The target is the nascent polypeptide-associated complex subunit alpha-like UBA domain-containing protein from Burkholderiales.

Target sequence: MISPAQPTGAKPLTIARTKTQKVKDALEVAGAELVLTNEVLQEALPDEAKEDALVSRALEQNLEVESKVQQAADELTAVTKLLKAEEAHTEKLEKVIEGLVEANKK

Starting nanobody, numbered sequentially: QVQLQESGGGLVQAGGSLRLSCAASGSIFRIVAMDWDRQAPGKQRELVATITKNGLTAYADSVKGRFTISRDNAKNTVYLQMNSLKPEDTAVYYCNAEANERPFIYYEYWGQGTQVTVSS

Predicted starting complex, target first:
Amino acid sequence: MISPAQPTGAKPLTIARTKTQKVKDALEVAGAELVLTNEVLQEALPDEAKEDALVSRALEQNLEVESKVQQAADELTAVTKLLKAEEAHTEKLEKVIEGLVEANKK
Amino acid sequence: QVQLQESGGGLVQAGGSLRLSCAASGSIFRIVAMDWDRQAPGKQRELVATITKNGLTAYADSVKGRFTISRDNAKNTVYLQMNSLKPEDTAVYYCNAEANERPFIYYEYWGQGTQVTVSS
């Protein structure tokens, strides 16, 4: 009897889910570091420095970057969840097909 | 800390309908996705339906056309309308959320589950 199907090379859905998860994880780390950096800058900079036009614009841009990174992380979290659902569905179908192939060999 | 509370389960005859609710509460920064999973006795837990913050949905093939997931963002509540119920739908239904309590830190939260029993 042939043993149950072994995982063959990475499937396109598994590759997509894994790559999406890696990017999500990286954005979460980068985002947490950006939050901390922005908090430190707000706390540590003197009020006079924050009034400088270039410093003020840089602070605003950093907060905009934080917001964009948060939005990207949310979208990747949603995409990862959908990809996991499709991956599980495909795995179920493959196991059914494999079982029929195995029964046919008897 | 986010807390999930399911309700709406019970006993129903085959062909009947039930509506499950899952309310999220606690220290919620944002909820990105919520879903319903189910686990029948002796079976592995399986995804039933998911809905994202933006309203994108996905369903298990076994429930497509019969179940509808929806969300009330103002109440942080997700619903599962279950129509044309079959005995095979008998399971404990769990609410799940992917959410933050703080920016960028995502956790997965689970409710305690609600029993759905479909008699033939």

All structures and binding effects described here are computed predictions, not measurements.

The first candidate pairs T50R in the binder's CDR2 with F104H in CDR3. Thr50 grazes target Lys81 and Leu82, while Phe104 lies against a helical target patch including Gly31, Val35, Val69 and Ala73. When these swaps are introduced, the predicted complex is weaker, and the starting design remains the baseline. No reliable binding geometry emerges, so contacts cannot explain the loss.

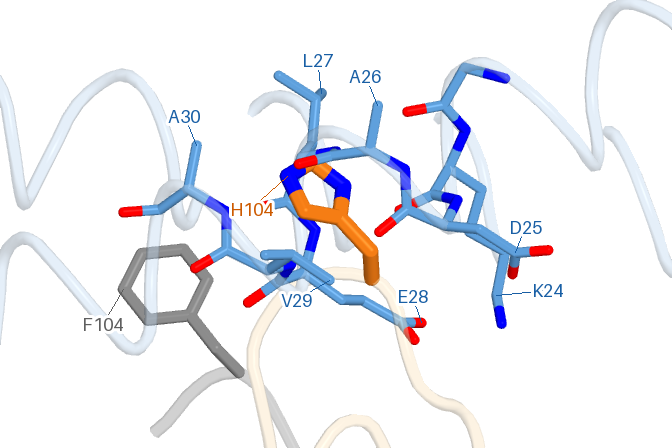
F104H, overlaid on the earlier design's pose near target residues Val23 to Ala30, with the old side chain gray, the new one orange and the target blue. Here and below, any dashes link polar atoms that lie close in one sampled model; a bond that most other predictions lack is treated as absent in the text.

Next come V32I and E98A. In CDR1, Val32 touches target Asp74, Thr77 and Ala78; in CDR3, Glu98 touches target Thr77 and forms a salt bridge with Lys81. After both swaps, the binder is expected to bind as before, so neither is kept. Ile32 retains only target Asp74, and Ala98 hardly reaches Thr77. Binder Glu108 takes over the bridge, which may offset the loss.

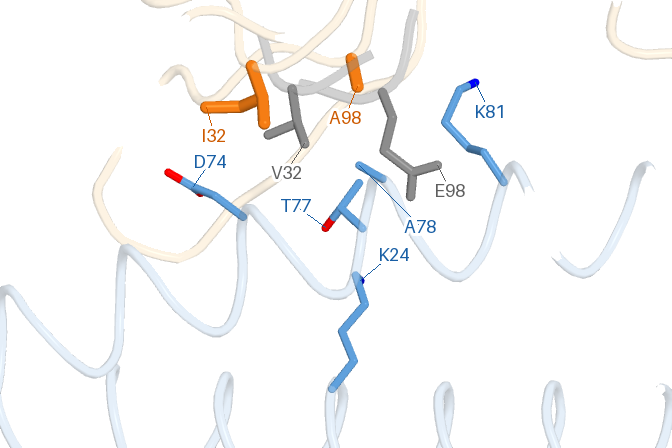
V32I and E98A beside target Asp74, Thr77, Ala78 and Lys81.

L56I alters a CDR2 leucine that rests on target Leu82. Here predicted binding holds, and the baseline stays. Ile56 makes no lasting target contact, suggesting that the leucine's contribution is dispensable.

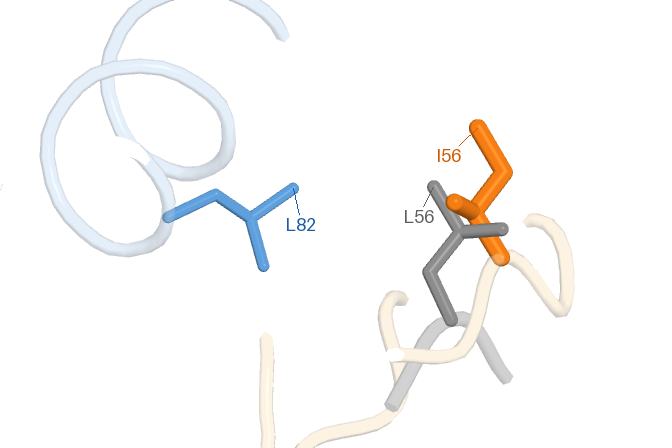
L56I near target Leu82.

V32I returns, now with A33Q. Binder Val32 meets target Asp74, Thr77 and Ala78, and its neighbor Ala33 meets target Lys81. What the pair does, in the model, is boost binding, and it becomes the baseline. Ile32 touches target Asp74 and Gln33 target Ala78, while binder Thr50, Lys53 and Tyr106 gain packing and some other contacts lapse. The larger side chains may reseat the binder, though neither is tested alone.

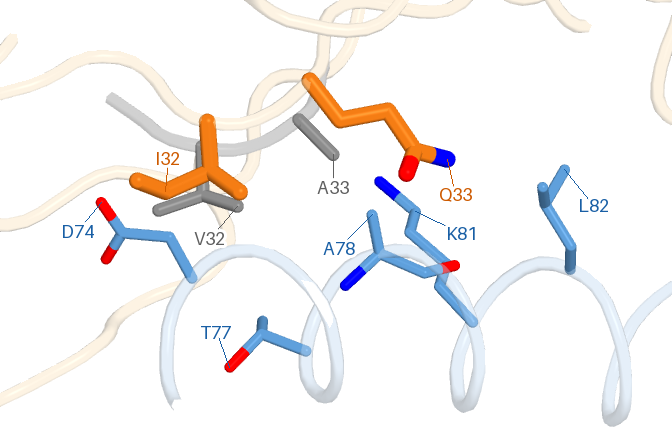
V32I and A33Q facing target Asp74, Thr77, Ala78, Lys81 and Leu82.

N100R replaces a CDR3 asparagine that only brushes target Gln70 and Asp74. The model suggests that this swap leaves affinity higher than before, and it is carried forward. Arg100 lies against target Gln70 and bridges to Asp74, which loses its bridge to binder Arg30. A long, positive side chain seems well placed here to reach that carboxylate.

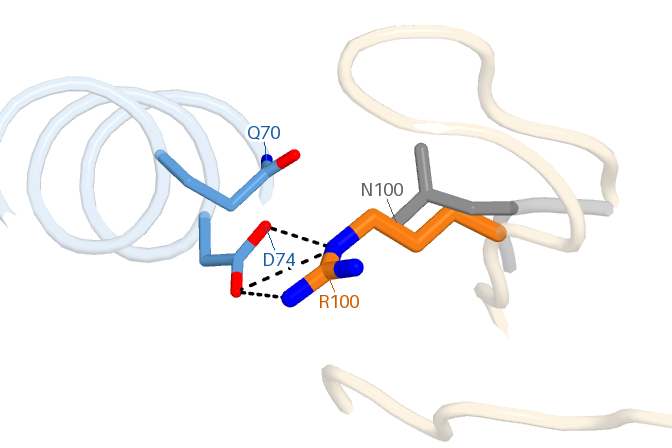
N100R beside target Gln70 and Asp74.

R100K exchanges that arginine, with its contacts to target Gln70 and Asp74, for another positive residue. With lysine introduced, the modelled complex is weaker, so Arg100 stays. Lys100 keeps the salt bridge, but binder Lys53 loses its own to target Asp74, and binder Arg45 loses a backbone hydrogen bond to target Lys92. Charge alone appears insufficient; arginine's broad guanidinium group may offer better geometry.

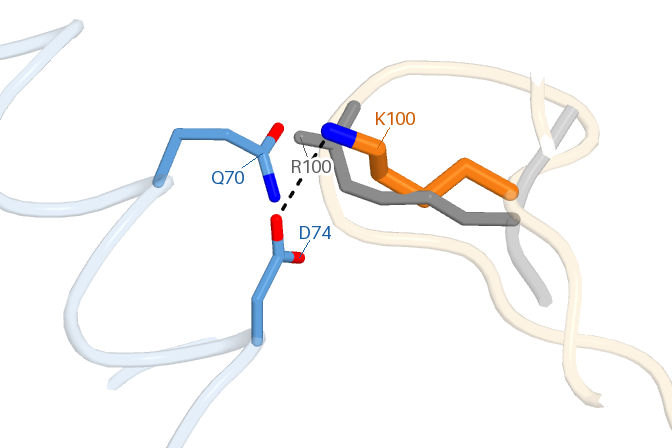
R100K beside target Gln70 and Asp74.

I32V and R100N restore two starting residues, where Ile32 touches target Asp74 and Arg100 bridges to it. After these swaps, the binder is predicted to bind more loosely, and the baseline is unchanged. Val32 still meets target Asp74, but Asn100 scarcely does. Although binder Arg30 resumes its bridge, losing Arg100 is the likely cost, consistent with N100R alone.

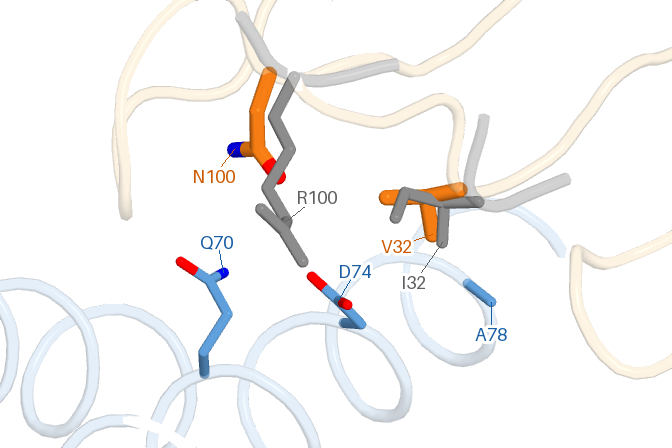
R100N and I32V near target Gln70, Asp74 and Ala78.

Consider Q33I with F104Y. Binder Gln33 touches target Ala78, and Phe104 covers target Glu28, Gly31, Val35, Val69, Gln70 and Ala73. The computed consequence is that binding worsens, so both are dropped. Ile33 adds target Lys81 and Leu82, while Tyr104 trades target Val35 for Ala32. A hydroxyl may suit this largely nonpolar patch poorly, but either swap could be responsible.

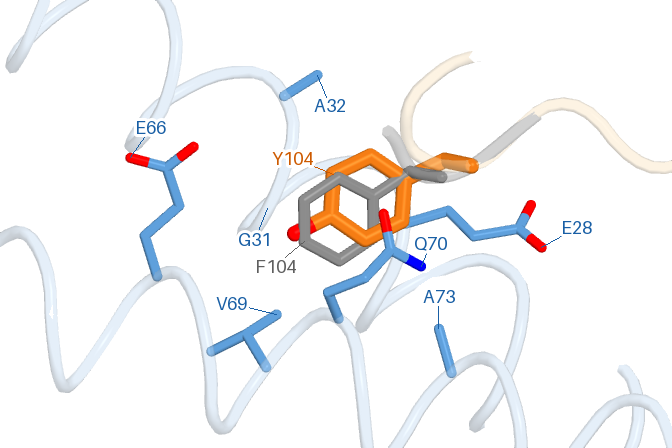
F104Y among target Glu28, Gly31, Ala32, Val69, Gln70 and Ala73.

K53S and E101V remove two binder charges. Lys53 in CDR2 bridges to target Asp74, whereas Glu101 in CDR3 has no persistent target partner. Their predicted effect is to boost binding, and both join the baseline. Neither new residue holds onto the target, and several contacts elsewhere disappear, so the contacts do not explain the gain.

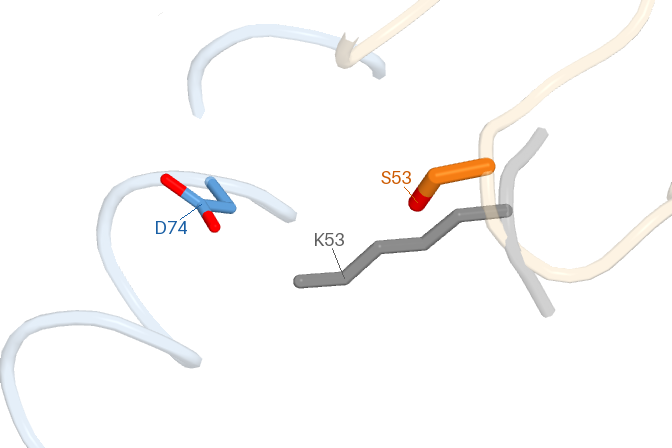
K53S near target Asp74.

E98N and F104L change the binder residues resting on target Thr77 and on the patch around target Val69, respectively. The model suggests that they leave affinity far lower, and they are discarded. The candidate cannot be placed reliably. Losing the aromatic ring is a plausible cause, though E98N may contribute.

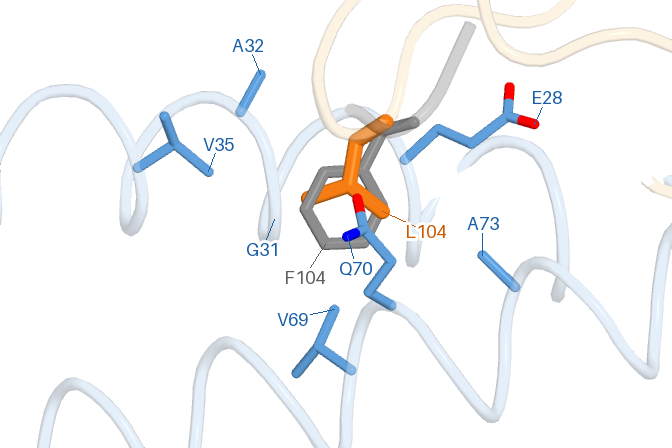
F104L with target Gly31, Val35, Val69, Gln70 and Ala73.

N96Y and Y106L both fall in CDR3. Asn96 hydrogen-bonds to target Lys81; Tyr106 lies against target Glu28, Ala73, Asp74 and Thr77 and hydrogen-bonds to Gln70 and Asp74. When the swaps are introduced, the predicted complex is much weaker, and the baseline stands. There is no dependable structure to inspect, but removing two hydrogen-bonding side chains could account for the drop.

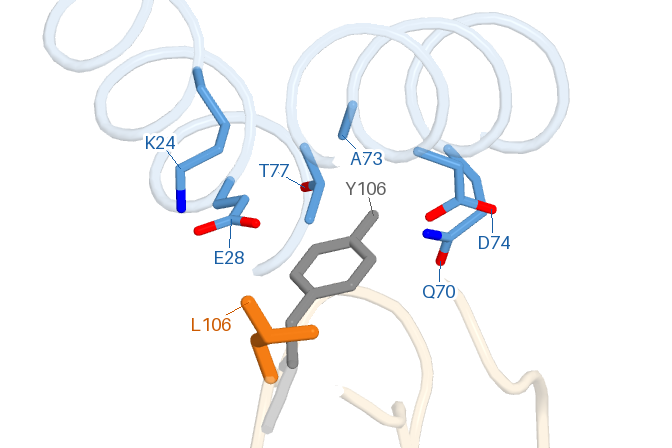
Y106L with target Glu28, Gln70, Ala73, Asp74 and Thr77.

R100M puts a long, neutral side chain in place of the arginine that meets target Gln70 and Asp74. After this swap, the binder is expected to bind more loosely, so arginine is retained. Met100 still lies on target Gln70 but cannot form a salt bridge. Binder Arg30 again pairs with target Asp74, apparently without making up the difference.

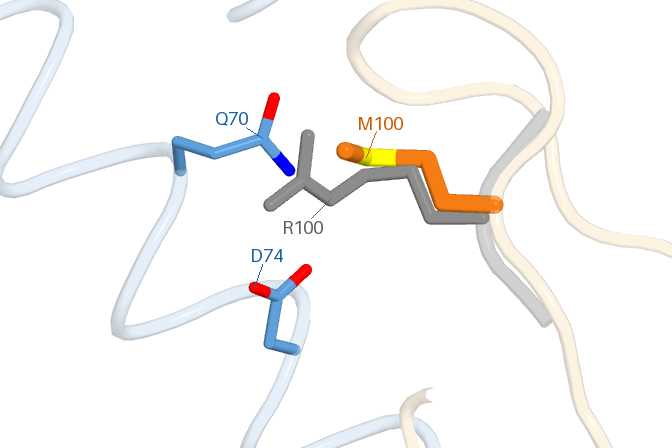
R100M beside target Gln70 and Asp74.

F104H now appears alone, changing the ring that spans the target patch from Val35 to Ala73. Predicted binding worsens sharply, and Phe104 stays. His104 keeps the backbone hydrogen bond to target Gln70 but loses Glu28, Val35 and Ala73, and binder Tyr106 also sheds contacts. The smaller, more polar ring probably covers this surface poorly and unsettles the nearby tyrosine.

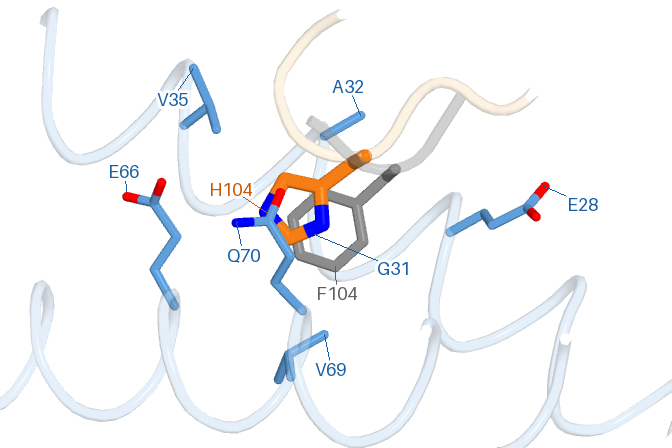
F104H among target Glu28, Gly31, Val35, Val69 and Gln70.

Q33Y replaces a glutamine that, in the current baseline, touches target Ala78, Lys81 and Leu82. What this swap does, basically, is leave computed binding as it was, and it is not adopted. Tyr33 touches only target Lys81, which loses its bridge to binder Glu108. A new bridge from framework Glu46 to target Lys92 may compensate.

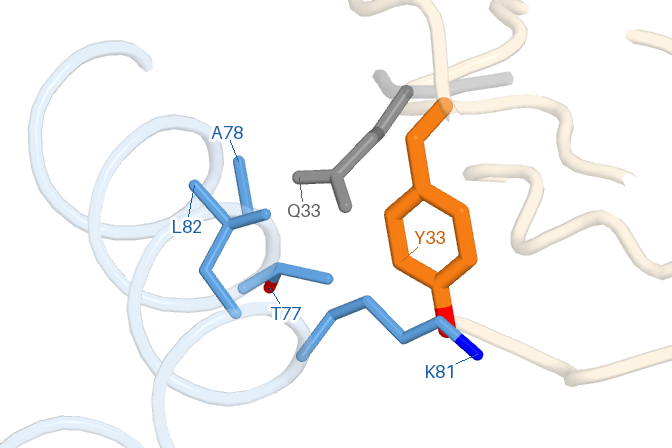
Q33Y facing target Thr77, Ala78, Lys81 and Leu82.

D35F and E98Y turn two binder acids into aromatics. Asp35 in CDR1 bridges to target Lys81, and Glu98 rests on target Thr77. The model suggests that the pair leaves affinity lower, so the baseline is kept. Each ring touches its predecessor's partner, but the salt bridge is gone. That lost charge pairing is a likely reason, although the swaps are not separated.

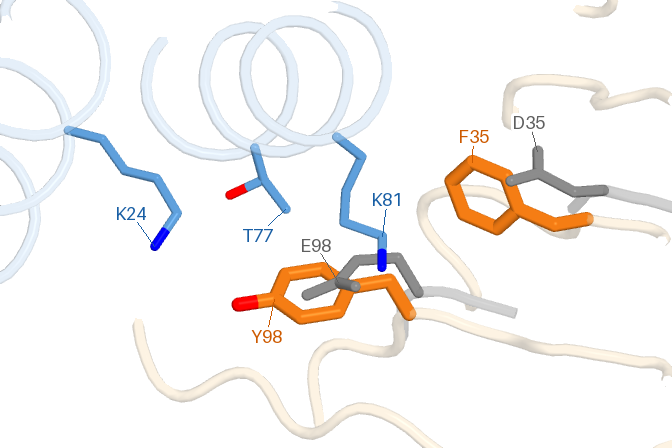
E98Y and D35F near target Lys24, Thr77 and Lys81.

F104W enlarges the ring on the target's nonpolar patch, while E108R reverses the charge of a CDR3 residue bridging to target Lys81. With both introduced, the modelled complex is far weaker, and neither is retained. No trustworthy arrangement emerges. Crowding by tryptophan and repulsion between arginine and lysine are both possible.

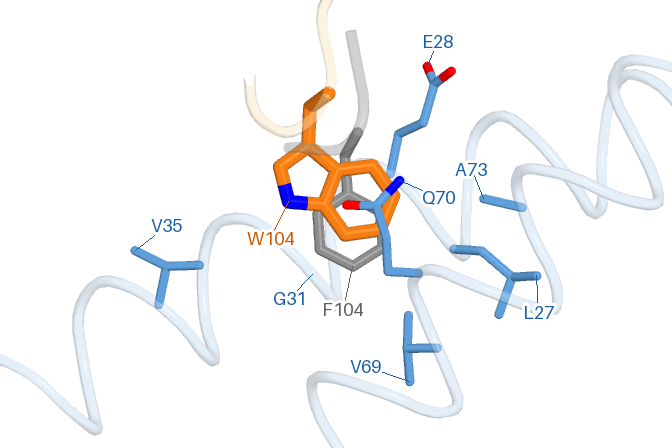
F104W with target Leu27, Glu28, Gly31, Val35, Val69 and Ala73.

F104M and Y106F alter the same binder ring and the tyrosine that hydrogen-bonds to target Gln70 and Asp74. After these swaps, the binder is predicted to bind much more loosely, and they are set aside. Met104 misses target Glu28 and Val35, though binder Pro103 picks up the latter. Phe106 preserves the tyrosine's packing but none of its hydrogen bonds. Both losses may matter.

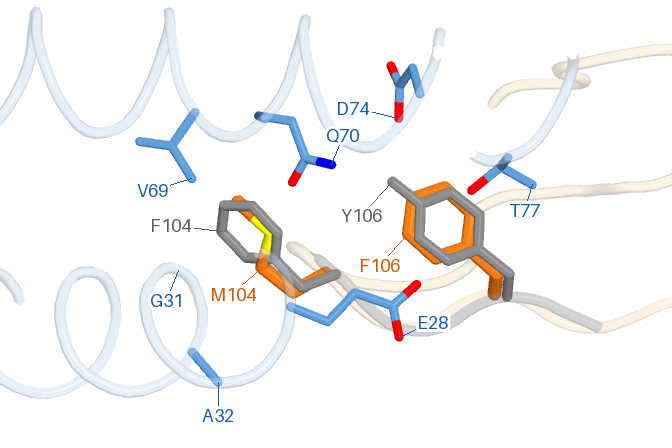
F104M and Y106F among target Glu28, Gly31, Val69, Gln70, Asp74 and Thr77.

Y106V changes only the tyrosine, with its packing around target Ala73 and Thr77 and its bonds to Gln70 and Asp74. Computed binding worsens greatly, and the baseline remains. The binder finds no convincing placement, plausibly because valine has neither the ring's reach nor its hydroxyl.

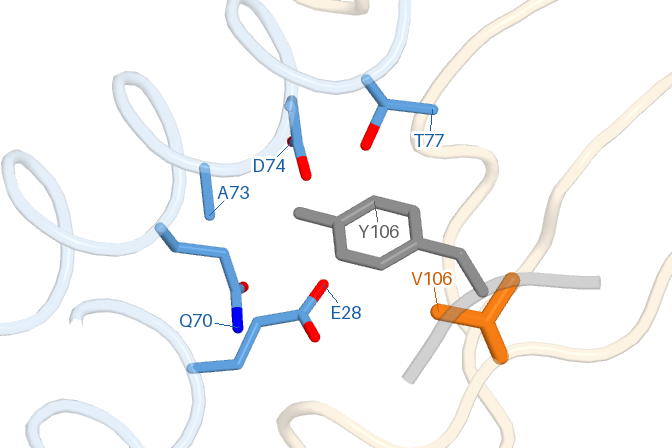
Y106V with target Glu28, Gln70, Ala73, Asp74 and Thr77.

The best design overall carries V32I, A33Q, K53S, N100R and E101V. It is predicted to bind far better than the start, with moderate confidence in the modelled interface.

Final sequence: QVQLQESGGGLVQAGGSLRLSCAASGSIFRIIQMDWDRQAPGKQRELVATITSNGLTAYADSVKGRFTISRDNAKNTVYLQMNSLKPEDTAVYYCNAEARVRPFIYYEYWGQGTQVTVSS

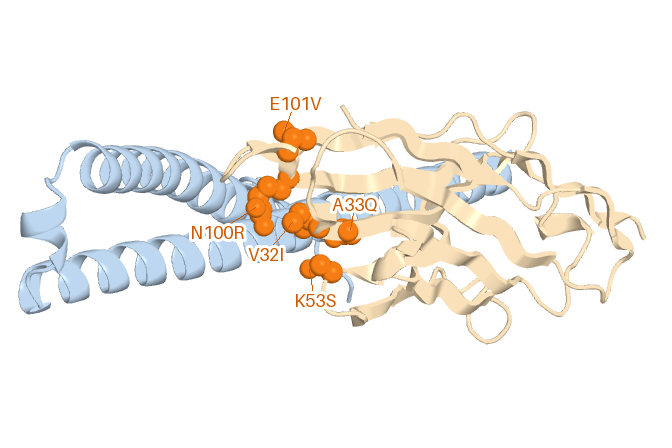
The final complex, with the target pale blue, the binder pale orange and side chains that differ from the start as orange spheres.

Against this target, the predictions favor two aromatic anchors in CDR3: phenylalanine at 104 over target Gly31, Val35, Val69 and Ala73, and tyrosine at 106, hydrogen-bonded to target Gln70 and Asp74. Every candidate that alters either fares worse, and single swaps show a large predicted cost at each. At binder position 100, arginine is favored over lysine, methionine and asparagine for engaging target Asp74.

Around target Lys81, the predictions favor keeping the binder's acidic Asp35 and Glu108 and polar Asn96, although that evidence comes from paired swaps. Binder Ile32 with Gln33 is favored as a pair, as is Ser53 with Val101, while position 33 also tolerates tyrosine and position 56 isoleucine. The changes to avoid are shrinking either anchor, making position 104 more polar, replacing Arg100 and, more tentatively, putting bulky or positive residues in place of the acids that pair with target Lys81.